# Fitting a minibinder to NsrR

The target was NsrR, an HTH-type transcriptional regulator from Alicyclobacillus, and the binder was a helical protein of 91 residues.

Target sequence: MNLTLFTDYALRVLIYTANQPAGKLVQVDEIARVYGISRNHLTKAVHRLGQVGYLETVRGRGGGMRLAMPPNDIRIGDVVRDGRRLRRSGVLCER

Starting design: DVAGSLLWFLRLAGRAARKYVEKVEKKGSEEARKIGYQEPMTIIIKLAIVVAASEDPDERRRAKRKLREFGVDDDEIDRMARALAKQLYND

At the start, binder L6 sat among target L14, I15, A18, P71, I74 and I76, and the binder's opening residues made backbone hydrogen bonds to the target segment from P71 to I76. Helix 2 of the binder ran from Q38, beside target Y16 and Y35, to A53, beside target M1, with salt bridges to target R12 and D8 along the way. Helix 4 covered target I76, G77 and V80.

All structures and effects described here were computed, and none was confirmed by experiment. Each step mutated the best design so far and was judged against it.

## 1. M41V + D91Y

M41V + D91Y left predicted affinity about the same. In helix 2, the binder's methionine had only grazed target N19, whereas valine packed against target I15. The terminal tyrosine found no steady partner. Binder T42 lost its hydrogen bond to target Y35, so small gains and losses may have cancelled. The starting design was kept.

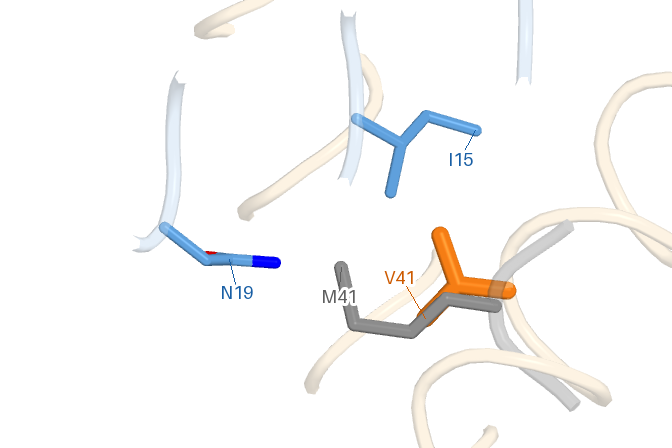
M41V near target I15 and N19, with the old side chain in gray, the new one in orange and target residues in blue. The close-ups each come from a single predicted structure, whose polar contacts are dashed; the text goes by what most predictions agree on, which may be fewer bonds.

## 2. M41S + E59P

With M41S + E59P, the modelled interface deteriorated. Binder E59, in helix 3, had packed on target M1 and hydrogen-bonded to its backbone, and proline did neither. Serine made no lasting contact, and binder Q38 and T42 lost interactions with target Y35. Releasing M1 was a plausible cost, though the serine may have contributed.

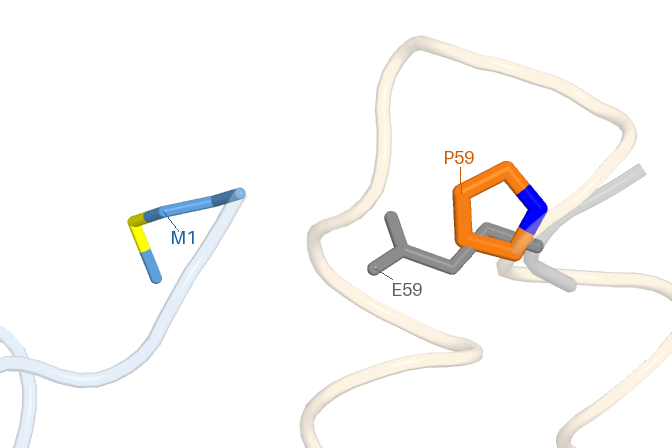
E59P beside target M1.

## 3. I49Y + D91E

Predicted affinity was lower for I49Y + D91E. Tyrosine kept the helix 2 contacts with target L3 and V80 and also reached M1, while the terminal glutamate engaged nothing. Binder T42, however, lost its hold on target I15 and Y35. The larger ring may have shifted the helix, trading one set of contacts for another.

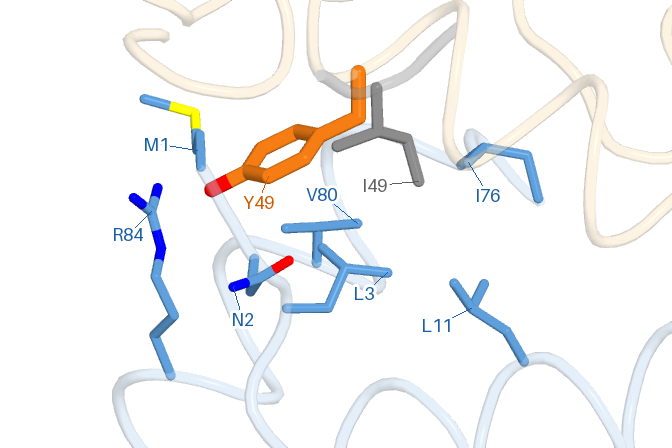
I49Y among target M1, L3, V80 and neighboring residues.

## 4. N90H + D91A

N90H + D91A was predicted to be tolerated. Both tail residues had merely brushed target R75 and R81. Histidine now packed on R81 and hydrogen-bonded to it, alanine had no partner, and the bond from binder T42 to target Y35 disappeared. The new contact brought no net benefit, and the pair was not retained.

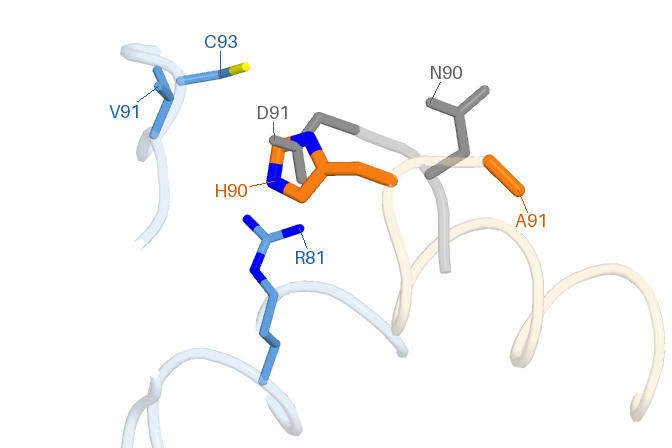
N90H + D91A with target R81, V91 and C93.

## 5. G4L + T42S

G4L + T42S was predicted to be severely damaging. Binder G4 had made a backbone hydrogen bond with target I76, but leucine hardly met that segment, and binder V2 let go of target N72. Serine still touched target R12 but lacked threonine's packing on I15 and its bond to Y35. Either a crowded loop or the missing methyl group could have been responsible.

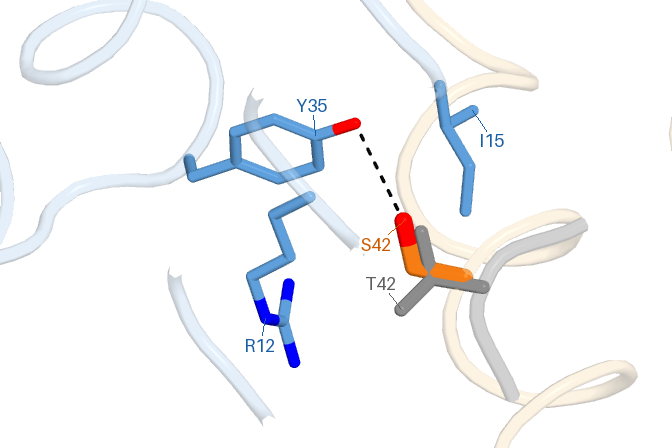
T42S with target R12, I15 and Y35.

## 6. F9L + S54D

The modelled interface held level with F9L + S54D. Leucine packed on target I76 as the helix 1 phenylalanine had. Aspartate turned a glancing loop contact with target M1 into packing and a hydrogen bond to its backbone, while binder E59 lost its own bond there. One acid seemed simply to replace another, and the starting design stayed.

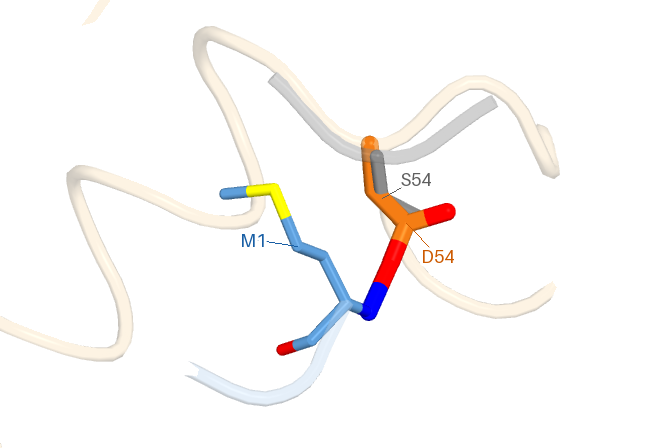
S54D beside target M1.

## 7. D1E + S5L

D1E + S5L gave lower predicted affinity. Binder S5 had hydrogen-bonded to target N72, whereas leucine could only pack against it. The first residue lost its faint contact with N72, binder V2 detached as well, and binder L6 came off target I15. The serine hydroxyl may have helped to seat this whole loop.

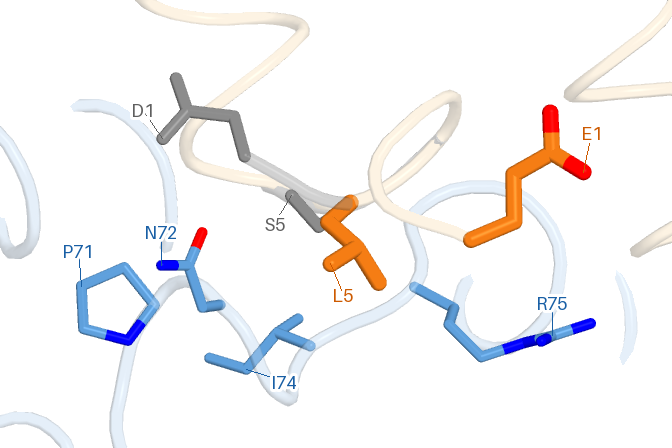
D1E + S5L near target P71, N72, I74 and R75.

## 8. L6K + L10F

Predicted affinity fell sharply with L6K + L10F. Lysine abandoned leucine's hydrophobic pocket and its backbone bonds to target P71 and I74, forming a salt bridge with target D73 instead. Phenylalanine kept target I15 and A18 and added I76. Burying a charge is costly, which probably explained the rearrangement.

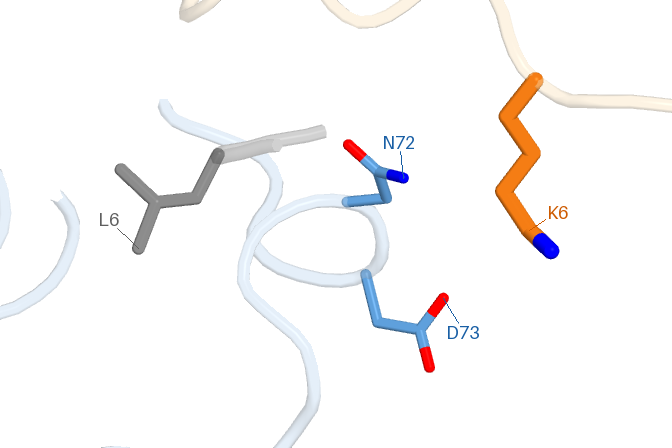
L6K with target N72 and D73, the old binder being overlaid on the new pose.

## 9. L6Y + L7S + L88Q

L6Y + L7S + L88Q was predicted to be highly damaging. No reliable binding mode emerged, so the new contacts could not be read. The binder's leucines had filled the pocket, rested on target P71 and N72, and covered target G77 and V80, respectively. Each replacement added a polar group to a packing site, but their effects could not be separated.

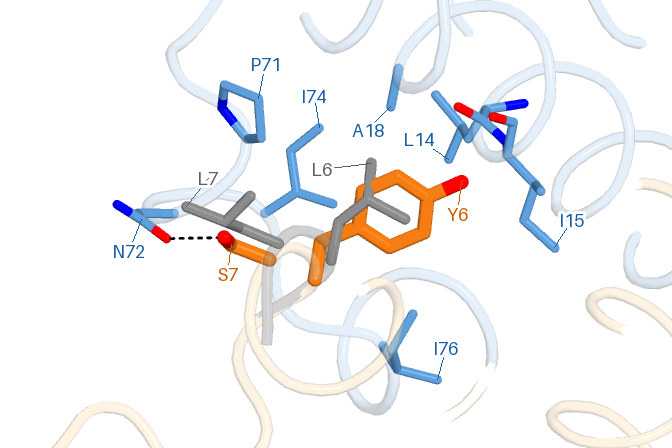
L6Y + L7S with target L14, I15, A18, P71, N72, I74 and I76.

## 10. L6F + A53V

For L6F + A53V, predicted affinity was essentially unchanged. Phenylalanine reproduced leucine's pocket contacts and backbone bonds, and valine packed on target M1 as alanine had. Contacts shifted elsewhere, including the loss of binder G4's bond to target I76. The pocket apparently had room for a nonpolar ring, but the starting design remained the best design so far.

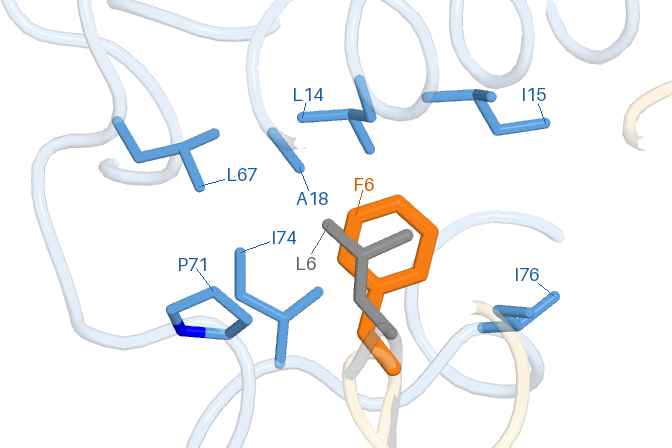
L6F among target L14, I15, A18, L67, P71, I74 and I76.

## 11. V2R + Q38I + Y89F

The modelled interface improved with V2R + Q38I + Y89F. Arginine kept the loop's backbone bond to target N72 and added a salt bridge to target D73. Isoleucine gave up glutamine's hydrogen bond to target N19 but packed on Y16, N19, V34 and Y35, a largely nonpolar patch. Binder position 89 stayed out of contact. The salt bridge and the packing were both plausible gains, and all three mutations were carried forward.

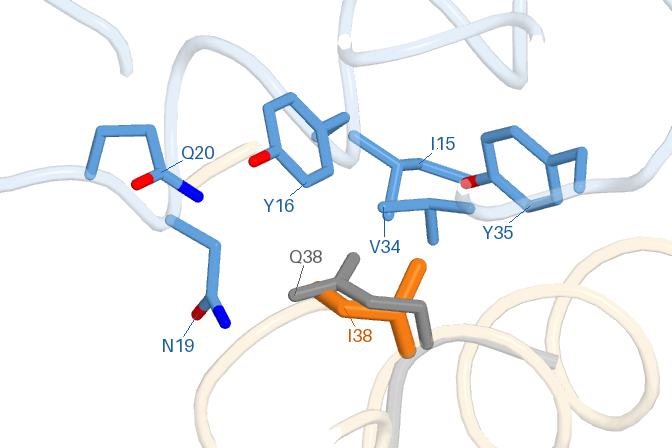
Q38I among target I15, Y16, N19, Q20, V34 and Y35.

## 12. R2A + L6H

R2A + L6H made predicted affinity much lower. Alanine lost arginine's links to target N72 and D73. Histidine left the pocket for target N72 and R75, and binder L7 separated from target P71. Beside the phenylalanine result, this suggested that polarity mattered more than ring shape at position 6, although the lost salt bridge confounded the comparison.

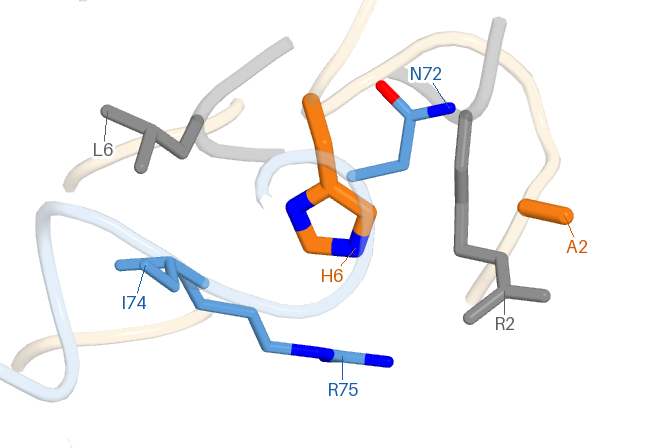
R2A + L6H with target N72, I74 and R75, the old binder being overlaid on the new pose.

## 13. L7R + L84H + L88F

L7R + L84H + L88F was predicted to be damaging. Arginine preserved leucine's contacts with target P71 and N72, and phenylalanine still covered target G77 and V80, adding a backbone bond to R81. Histidine, however, lost the helix 4 packing on target I76, and binder R2 lost its salt bridge. Either loss might have outweighed the new bond.

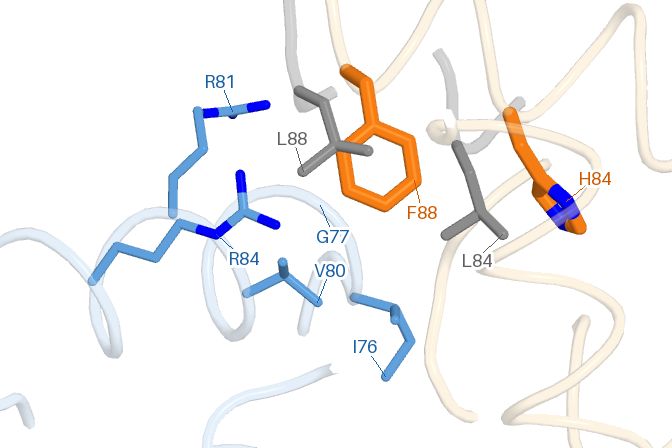
L84H + L88F near target I76, G77, V80, R81 and R84.

## 14. D1P + E39K

Predicted affinity was higher with D1P + E39K. Proline, like the aspartate before it, only skimmed target N72. In helix 2, glutamate's salt bridge with target R12 gave way to a lysine that packed on target Y35 and hydrogen-bonded to the backbone of V34. Lysine's long chain and amine may have suited this edge, though proline's share was unknown. Both mutations were kept.

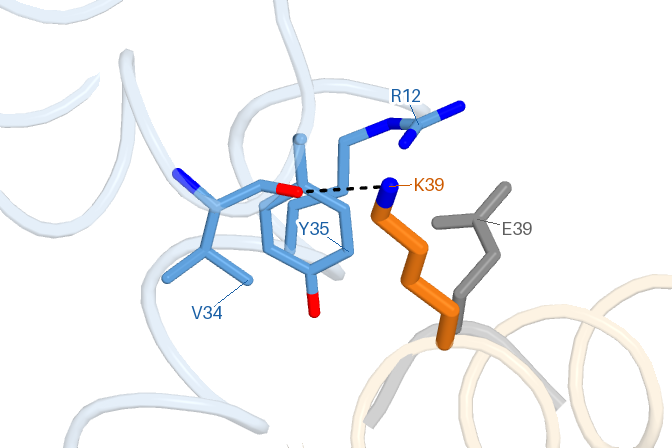
E39K with target R12, V34 and Y35.

## 15. I38L + E59A

The modelled interface deteriorated with I38L + E59A. Leucine retained target Y16 and N19 but lost Y35, and binder K39 and T42 also lost contacts around target V34 and Y35. Alanine released target M1, as proline had in step 2. That repetition pointed to a role for the acid, without excluding a poorer fit for leucine.

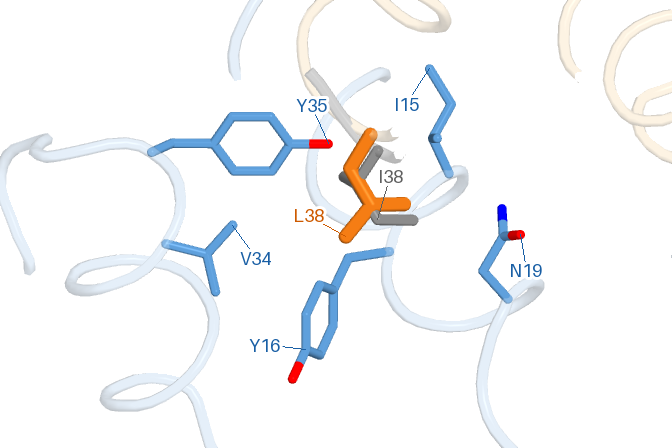
I38L among target I15, Y16, N19, V34 and Y35.

## 16. M41Q + L88I

M41Q + L88I was predicted to be advantageous. Methionine had by now come to pack on target N19. Glutamine hydrogen-bonded to it instead, and binder Y37 gained a bond to the same residue. Isoleucine covered target G77 and V80 as leucine had, while binder K39 exchanged its bond to target V34 for packing. Pairing amide with amide offered a reasonable explanation, though neither mutation was tested alone. Both were adopted.

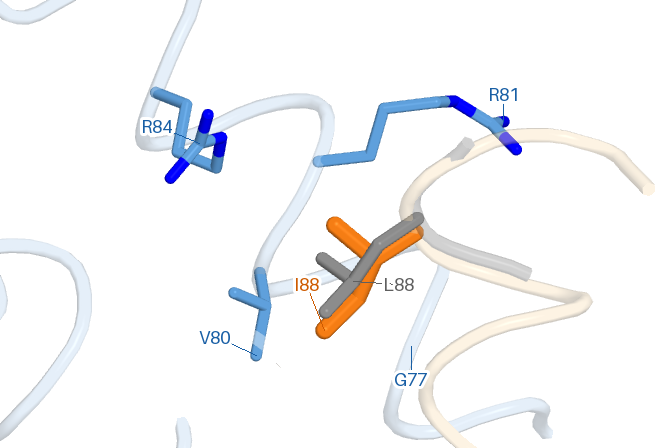
L88I with target G77, V80, R81 and R84.

## What the target favors

The best design overall carried D1P + V2R + Q38I + E39K + M41Q + L88I + Y89F. Its interface was confidently modelled, and its predicted affinity was far higher than at the start.

Final design: PRAGSLLWFLRLAGRAARKYVEKVEKKGSEEARKIGYIKPQTIIIKLAIVVAASEDPDERRRAKRKLREFGVDDDEIDRMARALAKQIFND

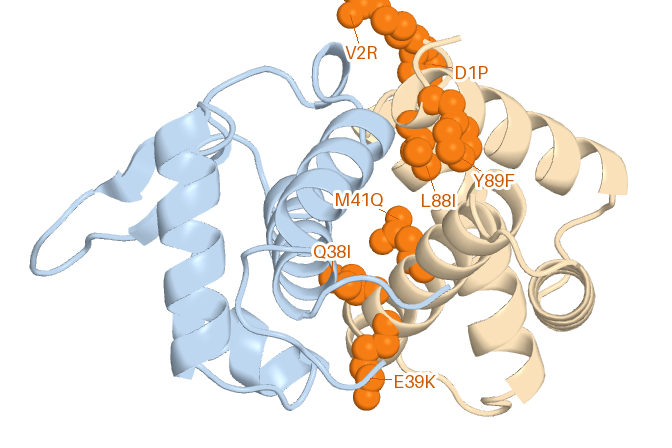
The final complex, with the target in pale blue, the binder in pale orange and side chains that differ from the start as orange spheres.

Above all, the predictions favored leucine or phenylalanine at binder position 6, in the pocket lined by target L14, A18, P71, I74 and I76, with backbone bonds to P71 and I74. Nearby, they favored binder S5 against target N72 and R2 against target D73. Along helix 2, the preferred combination placed I38 on target Y16, Q41 beside target N19, and K39 and T42 against target Y35. An acid reaching target M1, and aliphatic residues at binder positions 84 and 88 over target I76 and V80, completed the pattern.

The clearest thing to avoid was a charged or polar side chain at binder position 6. Designs with leucine at 4 and serine at 42, tyrosine at 49, or polar residues at 84 or 88 also fared worse in the predictions. Because mutations always came in groups, these preferences remained inferences.